# Tuning an antibody Fv against a glutathione S-transferase-like protein

How do you grip a surface built largely from alanine, valine and glycine? Small side chains offer little to hold, so a binder must fit closely and make use of exposed backbone and the occasional charge. That was the problem at this site on a glutathione S-transferase-like protein from Sphingomonadaceae.

Target sequence: MIEAFRPVLYLKSTCPHCLKLRIFLLEAGLLERFDQRIFTQGDDAEAAIRADLAAHFDKVTFPAVQYEPGRFMKDSDAIIAHYAAVAGVDVEGLPIFAAYAQGVLPKYMETRRELTALKQDA

Starting Fv: VH: EVQLVQSGAEVKKPGESLKISCKGSGYTFTSFFIGWVRQMPGKGLEWMGVINPRYDYIRYSPSFQGQVTISADKSISTAYLQWSSLKASDTAMYYCARIDTGARRKDYHNGMDVWGKGTTVTVSS VL: QSVLTQPPSASGTPGQRVTISCSGSSSNIEKLNIYWYQQLPGTAPKLFIYRDDKRPSGVPDRFSGSKSGTSASLAISGLRSEDEADYYCAASDFFLVDWVFGTGTKVTVL

Folding the sequences together gives this model.
Amino acid sequence: MIEAFRPVLYLKSTCPHCLKLRIFLLEAGLLERFDQRIFTQGDDAEAAIRADLAAHFDKVTFPAVQYEPGRFMKDSDAIIAHYAAVAGVDVEGLPIFAAYAQGVLPKYMETRRELTALKQDA
Amino acid sequence: EVQLVQSGAEVKKPGESLKISCKGSGYTFTSFFIGWVRQMPGKGLEWMGVINPRYDYIRYSPSFQGQVTISADKSISTAYLQWSSLKASDTAMYYCARIDTGARRKDYHNGMDVWGKGTTVTVSS
Amino acid sequence: QSVLTQPPSASGTPGQRVTISCSGSSSNIEKLNIYWYQQLPGTAPKLFIYRDDKRPSGVPDRFSGSKSGTSASLAISGLRSEDEADYYCAASDFFLVDWVFGTGTKVTVL
């Protein structure tokens, strides 16, 4: 009846959306309920992690989660919404998550876009 | 004081509908799940399902999927268990229990830590 | 199907130690969180052990839980007449949305 399955996070260490998910899970007290597969670009774990996800997605992006045996989802906001509901977390009550997701992350992405535009104009 | 107050005993006939209630008090209702447990006369405890009242997330035991409806009205801190058409085999005691999932706490999940006193449902021809 | 099996009964005299087993049929119980509930006659169940071996406030320390391999146990040391009740183990997933109860054990104090 009960499946003894611990969900598996698939993470790229430098990914800002992966950090968003990790901050949510840590502040919500959920992070240790997951197994984590983390890689840094070019390390020994990268190829195996990408191969596992490529069996389930046409395009491999991070973060992703295996939430049930053989069942995967991706998109950091979808994963956060899913676990907020399943675990009974009030997302509005997470100030550190809000500071990153609504403050730091959008500003970082804006700066990245501005830098890209400046390089194209040069 | 944390309490779950369940609605009173019910005597019904087969085919009738029924909605029983479980009102939480003394705590923030939307911060905990409410689970439902059946106990038929002289028998053990059976898990029926759970609701997260904050997001209306509902999960049924496979044995009860399609047999009952679990719901909540968070504005009055109340969870419900509902039948559209009762059977004699629904005769049982029905407990609600608060579930401490441990979210945002160091000591994680304490499980079904507070129980209602139960609602007796008798279904007879 | 996963089932938590308990002996139907256990007994002891006052002062004795009684243990109640809880075993899974096809699931690795080691990977689940185990809870124990006491049900006195005519009353709602009460949480006695959570997360394998922890007691909530108000539960006497003569009640202890343990888990090893495919089996969990509740031990009652210094058995007293007020311990006569039904005892249920329960298991849950890591998010407490799926549960199963054990078959139950009636403890009799002789």
């Amino acid at each position: 009846m009960i499946e003894a399955f611990r969900p598996v996070l698939y993470l790229k260490s430098t990914c800002p959306h992966c950090l968003k998910l990790r901050i949510f899970l840590l502040e919500a007290g959920l992070l240790e309920r997951f197994d984590q597969r983390i890689f840094t670009q070019g390390d020994d774990a990268e190829a195996a992690i990408r191969a596992d996800l490529a069996a389930h997605f046409d395009k491999v992006t991070f973060p992703a989660v295996q939430y049930e045996p053989g069942r995967f989802m991706k998109d950091s906001d979808a994963i956060i919404a899913h676990y907020a509901a399943v675990a009974g977390v009030d997302v509005e009550g997470l100030p550190i998550f809000a500071a990153y997701a609504q403050g730091v992350l959008p500003k970082y992405m804006e700066t990245r876009r501005e830098l890209t535009a400046l390089k194209q104009d040069a | 004081e944390v309490q779950l107050v369940q609605s009173g005993a019910e005597v019904k006939k087969p085919g009738e509908s029924l909605k029983i209630s479980c009102k939480g008090s003394g705590y923030t209702f939307t911060s905990f799940f409410i689970g439902w447990v059946r106990q038929m006369p002289g028998k053990g405890l059976e898990w029926m399902g759970v609701i997260n009242p904050r997001y209306d997330y509902i999960r049924y035991s496979p044995s009860f999927q399609g047999q009952v409806t679990i719901s909540a009205d968070k504005s009055i801190s109340t969870a419900y268990l509902q039948w559209s058409s009762l059977k004699a085999s629904d005769t049982a005691m029905y407990y609600c229990a608060r579930i401490d999932t441990g979210a945002r706490r160091k000591d994680y999940h304490n499980g079904m830590d507070v129980w209602g006193k139960g609602t007796t449902v008798t279904v007879s021809s | 199907q996963s089932v938590l099996t308990q002996p139907p009964s256990a007994s002891g005299t006052p002062g004795q130690r009684v243990t109640i087993s809880c075993s899974g049929s096809s699931s690795n119980i080691e990977k689940l969180n185990i809870y124990w509930y006491q049900q006195l006659p005519g009353t709602a169940p009460k949480l006695f052990i959570y997360r394998d071996d922890k007691r909530p406030s108000g539960v006497p320390d003569r009640f202890s839980g343990s888990k090893s391999g495919t089996s969990a146990s509740l031990a009652i040391s210094g058995l007293r007449s007020e311990d006569e009740a039904d005892y249920y183990c329960a298991a849950s997933d890591f998010f407490l949305v799926d549960w199963v109860f054990g078959t139950g054990t009636k403890v009799t104090v002789l």

All structures and binding outcomes here were computational estimates, and none was measured. Numbering runs sequentially along each chain rather than by an antibody scheme, and binder residues are labelled VH or VL.

At the start, CDR-H2 lay along the target's A84–D90 stretch, CDR-H3 reached toward A28 and R33, and VL covered the N-terminus and a patch around F34. Each variant was built from, and compared with, the best design so far, the incumbent.

## VH R59N/Y108V

VH R59 grazed target E68, while VH Y108 packed against and hydrogen-bonded to target E32. Applied to the incumbent, R59N/Y108V was predicted to disfavor binding strongly. No reliable pose emerged. Shortening both side chains may have put those glutamates out of reach.

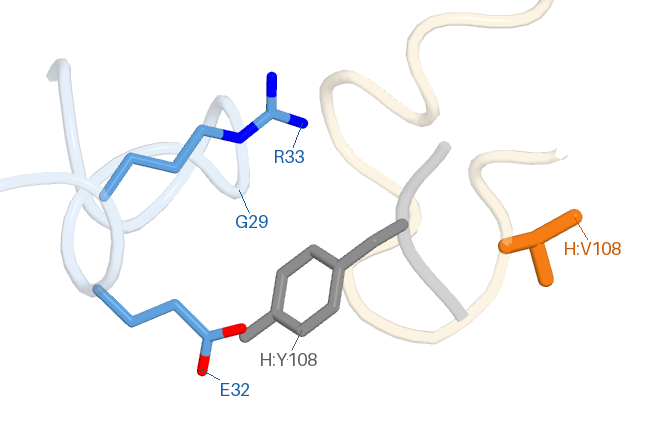
VH Y108V, overlaid on the earlier pose near target G29, E32 and R33, with the old side chain gray, the new orange and the target blue. Only one of the repeated predictions is pictured each time, with dashes for its possible hydrogen bonds; a bond that most other predictions lack is treated as absent in the text.

## VH N52E/VL F95R

VH N52 hydrogen-bonded to the backbone of target A85, and VL F95 nestled among target P7, R33, F34, Y83, V86 and A87. In this variant, the binder's modelled hold was far weaker, with no convincing placement. Glutamate cannot donate a hydrogen bond as asparagine does, and arginine would bring charge into a greasy patch beside another arginine. Either could have been responsible.

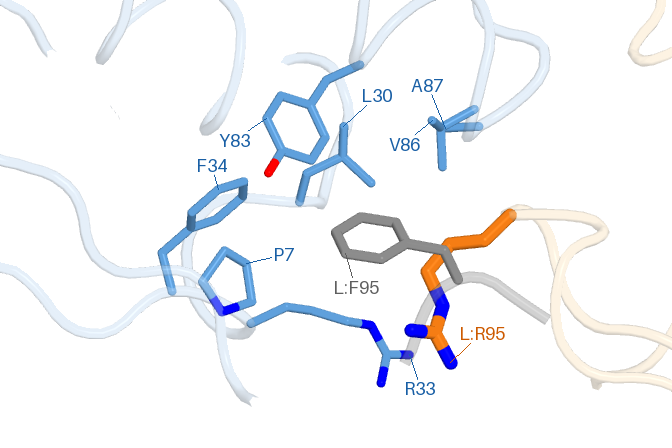
VL F95R with target P7, R33, F34 and Y83.

## VH F33Y/A103K

VH F33 rested on target A87 and G88, and VH A103 brushed A28, R33 and A87–V89. With F33Y/A103K, predicted binding was compromised and the pose became uncertain. Perhaps there was no room for an extra hydroxyl or a long lysine.

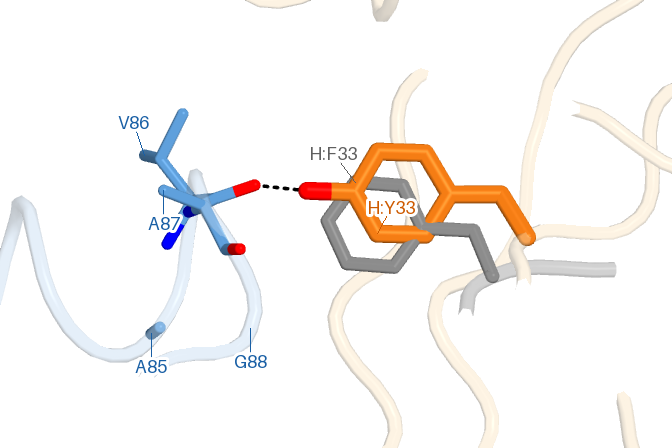
VH F33Y beside target A85–G88.

## VH R104Y

VH R104 packed on target A28 and L94 and hydrogen-bonded to the backbone of A28 and G93. R104Y left the Fv about as good a predicted binder, and the incumbent stayed. Tyrosine kept the main-chain bond to A28, packed on V89 and L94, and bonded to the backbone of D90 instead of G93. The positive charge seemed dispensable when such contacts were supplied.

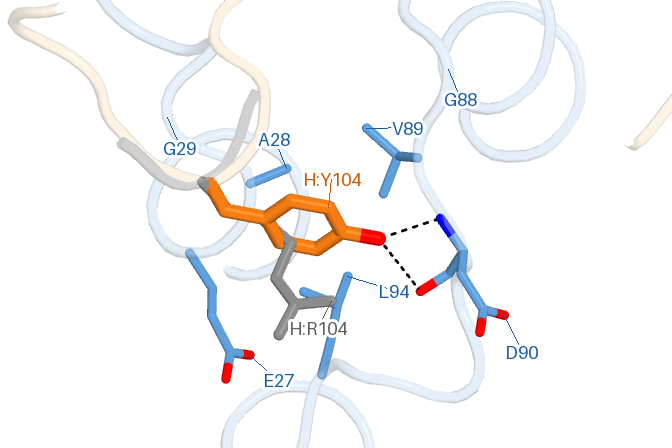
VH R104Y among target A28, V89, D90 and L94.

## VH T101K/D107N

VH T101 hydrogen-bonded to target R33 and the A87 backbone, whereas VH D107 had no stable contact. The pair was a probable improvement in the prediction and became the incumbent.

The lysine packed on target A87, while the asparagine remained unengaged. VH R59 gained a salt bridge to target E68, and VL F94 gained L30 but lost R6 and its bond to R33. VL F95 left P7. The interface had apparently resettled, and neither mutation could be credited alone.

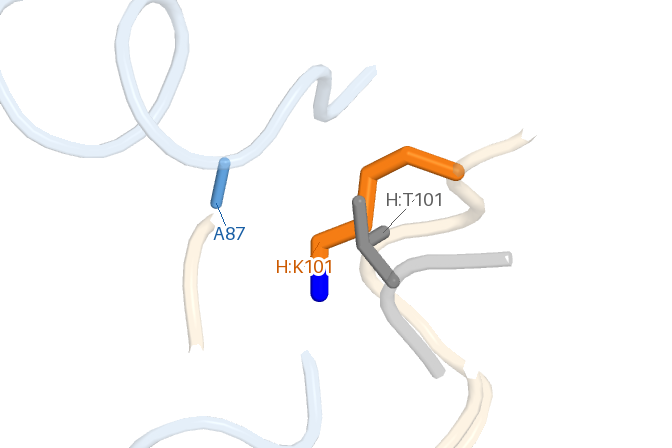
VH T101K next to target A87.

## VH F33L/R104Q

VH F33 now lay on target G88, and VH R104 touched L94 and bonded to the G93 backbone. F33L/R104Q heavily disfavored modelled binding and gave no trustworthy pose. Since tyrosine had been tolerated at VH 104, lost packing surface at either position seemed likelier than lost charge.

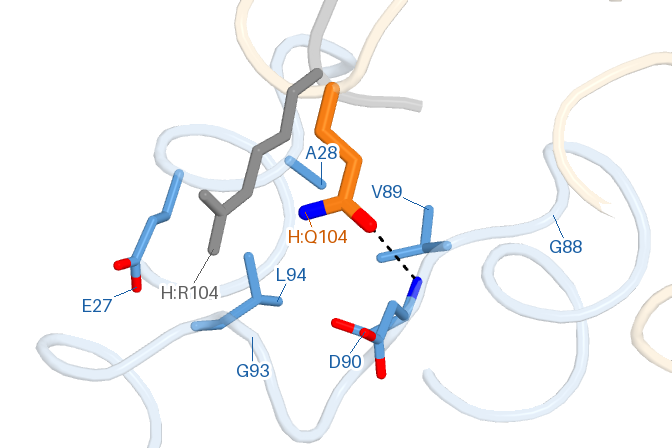
VH R104Q near target A28, G93 and L94.

## VH G102N/VL I34V

Neither VH G102 nor VL I34 touched the target consistently. In this variant the predicted hold was stronger, and both mutations were kept.

The asparagine just reached target A87 and G88, and the valine made no steady contact. VH F33 gained target V86, VH Y55 bonded to the V91 backbone, and VL F94 picked up A87 as VL F95 released V86 and A87. The benefit may have been indirect, through loop shape.

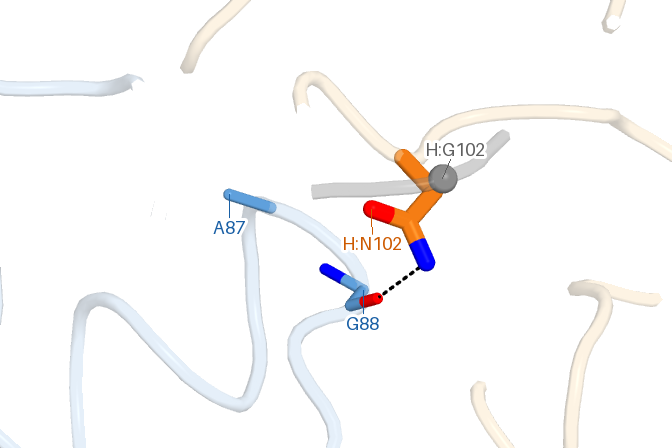
VH G102N beside target A87 and G88.

## VH Y55K/N102Q

VH Y55 packed on target A84 and A85 and bonded to the backbone of V89 and V91, while VH N102 skimmed A87 and G88. With these mutations, computed binding was badly compromised, leaving no dependable pose. Lysine would poorly imitate a flat ring with a precisely placed hydroxyl, though the longer glutamine might also have interfered.

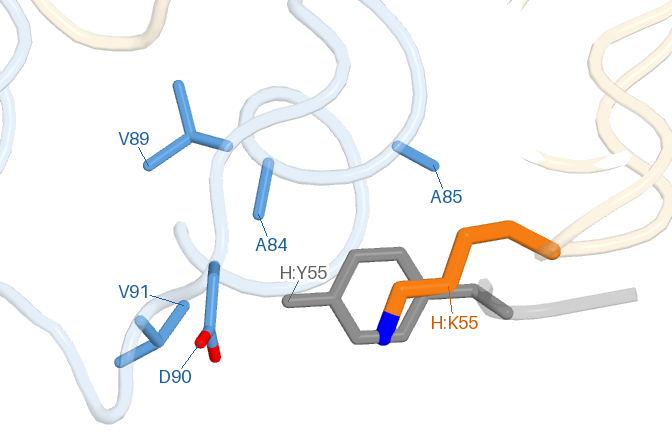
VH Y55K with target A84, A85, V89 and V91.

## VH Y57Q/VL D93Q

VH Y57 covered target A85 and V86, and VL D93 leaned on target A4. The two glutamines left a much weaker predicted binder that could not be placed confidently. Losing the ring over small nonpolar residues was a plausible cause, but was not isolated.

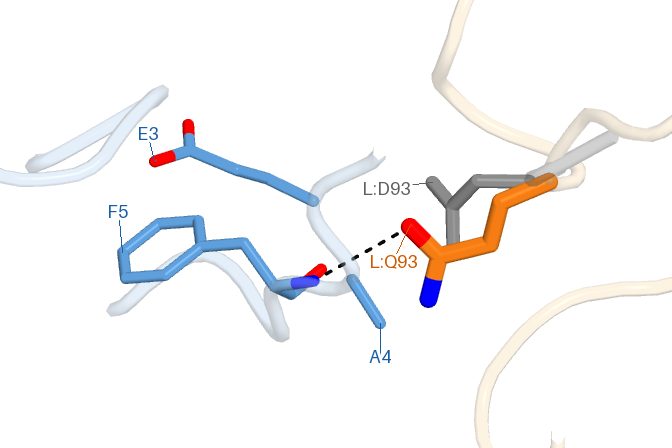
VL D93Q near target E3, A4 and F5.

## VH Y57R/VL L32I

Here the mutations replaced VH Y57, on target A85 and V86, and VL L32, on target I2 and A4. The prediction was a severe impairment, again without a settled pose. Both polar replacements of VH Y57 had accompanied large losses, suggesting its ring mattered, although isoleucine's different branching could have contributed.

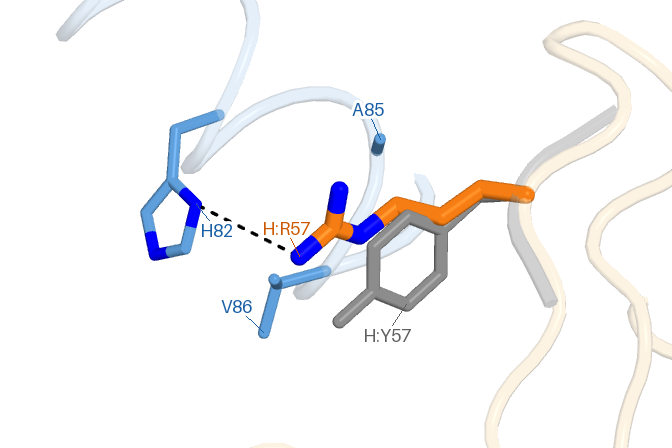
VH Y57R beside target H82, A85 and V86.

## VH K101Y

VH K101 was by now hydrogen-bonded to the backbone of target V86. Applied alone, K101Y sharply disfavored predicted binding.

Tyrosine only grazed V86–G88. VL F94 lost target R33, and new contacts from VH Y108 to R33 and VL D93 and L96 to F5 did not compensate. Lysine probably suited the exposed carbonyls at this helix end, which threonine had also bonded to, better than a bulky ring did.

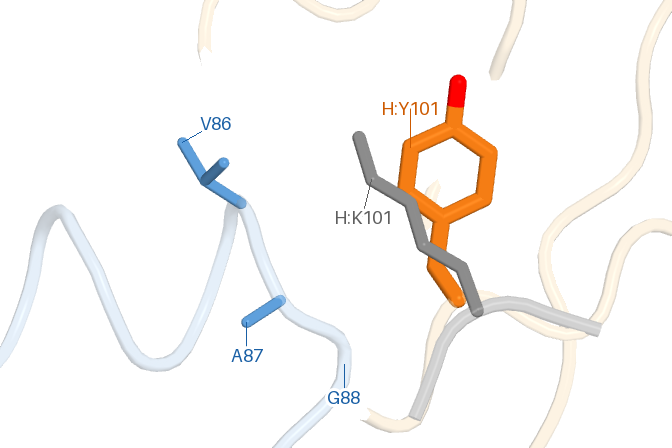
VH K101Y alongside target V86, A87 and G88.

## VL N33D

VL N33 had no persistent target contact. With N33D, the modelled hold was stronger, and the variant became the incumbent. Aspartate made no steady contact either, so the contacts did not explain the gain.

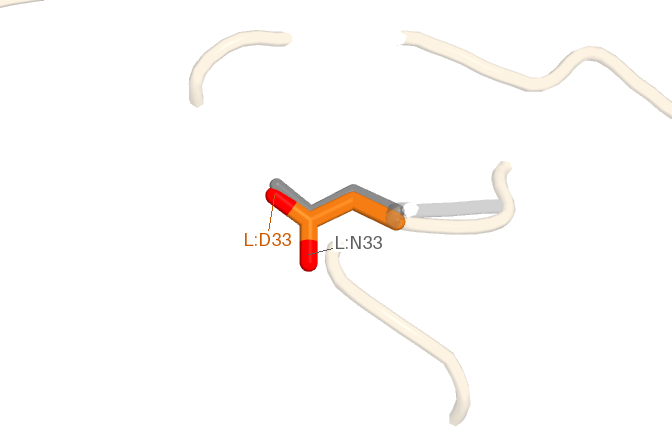
VL N33D, with no target residue near enough to draw.

## VL D93V/F94D

VL D93 lightly touched target I2, A4 and F5, while VL F94 packed on L30, R33 and A87. With D93V/F94D, predicted binding suffered greatly.

Valine brushed I2–A4, and aspartate merely grazed F5. VH Y55 lost target A84 and V91, and VL D98 lost I2. Removing the aromatic anchor likely loosened the wider interface, though valine may have shared the blame.

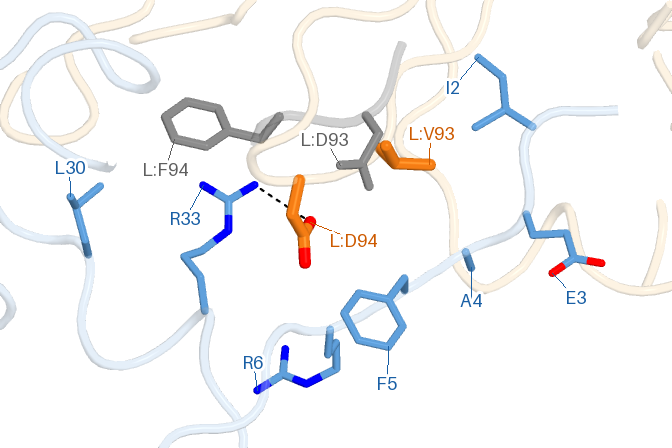
VL F94D and D93V with target I2–R6, L30 and R33.

## VH A103P/VL D98T

VH A103 hovered at the edge of target A28–L30, R33 and A87, and VL D98 packed on target I2. These mutations left a stronger predicted binder and were carried forward.

Proline packed on G29, L30, A87 and V89, while threonine scarcely reached I2. VH N102 gained a main-chain bond to A87, and VH R104 lost its bond to G93. The compact ring may have filled a hollow and stiffened the loop, although it was never tried alone.

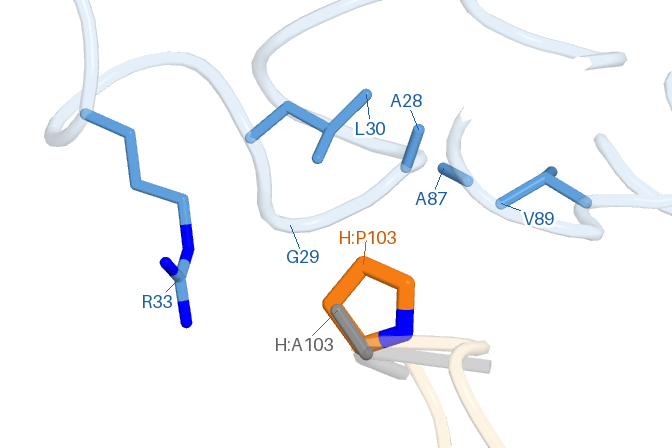
VH A103P among target G29, L30, A87 and V89.

## VH N102M/VL V100W

VH N102 packed on target G88 and bonded to the backbone of A87 and G88, while VL V100 touched target I2. The computed outcome was a major impairment.

Tryptophan kept I2, but methionine disengaged. VH Y55, K101 and P103 lost their links to target V91, V86 and A87 respectively, despite added VL packing on I2, F5 and V86. As with glutamine earlier, a longer side chain at VH 102 may not have fitted.

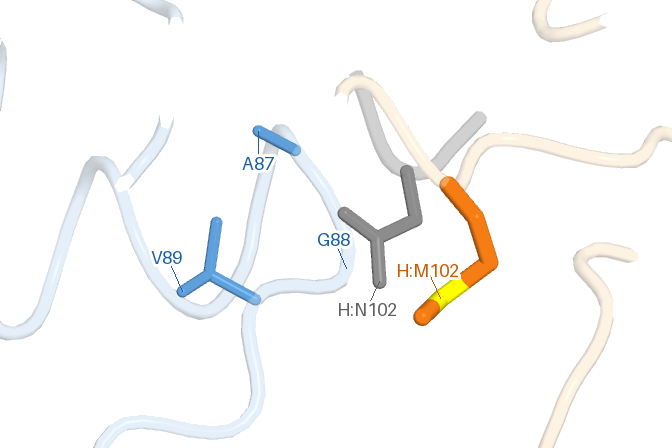
VH N102M near target A87, G88 and V89.

## What this target wants

The best design carried VH T101K/G102N/A103P/D107N and VL N33D/I34V/D98T. Its predicted binding was far better than the start's, with a confidently modelled interface.

Final Fv: VH: EVQLVQSGAEVKKPGESLKISCKGSGYTFTSFFIGWVRQMPGKGLEWMGVINPRYDYIRYSPSFQGQVTISADKSISTAYLQWSSLKASDTAMYYCARIDKNPRRKNYHNGMDVWGKGTTVTVSS VL: QSVLTQPPSASGTPGQRVTISCSGSSSNIEKLDVYWYQQLPGTAPKLFIYRDDKRPSGVPDRFSGSKSGTSASLAISGLRSEDEADYYCAASDFFLVTWVFGTGTKVTVL

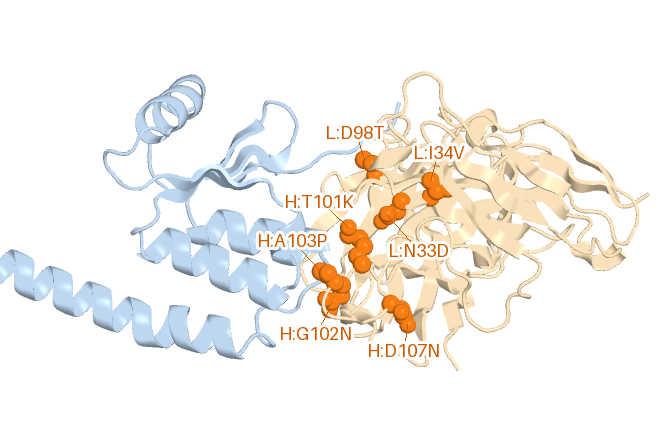
The final complex, with the target pale blue, the binder pale orange and the changed side chains as orange spheres.

The predictions favored covering target A84–G88 with aromatics at VH 33, 55 and 57, and hydrogen-bonding to the nearby backbone through VH N52, Y55, K101 and N102. They favored compact proline at VH 103, phenylalanines at VL 94 and 95 against the patch around target L30, and nonpolar VL L32 and V100 on target I2. At the rim, VH R54 and R59 paired with target D90 and E68. VH 104 accepted arginine or tyrosine, and aspartate was preferred at VL 33 for unexplained reasons.

Most of these preferences rested on paired mutations or modelled contacts alone. Within that limit, the predictions favored avoiding charged or polar replacements for the aromatic anchors, a bulky ring at VH 101, and long side chains at VH 102 and 103.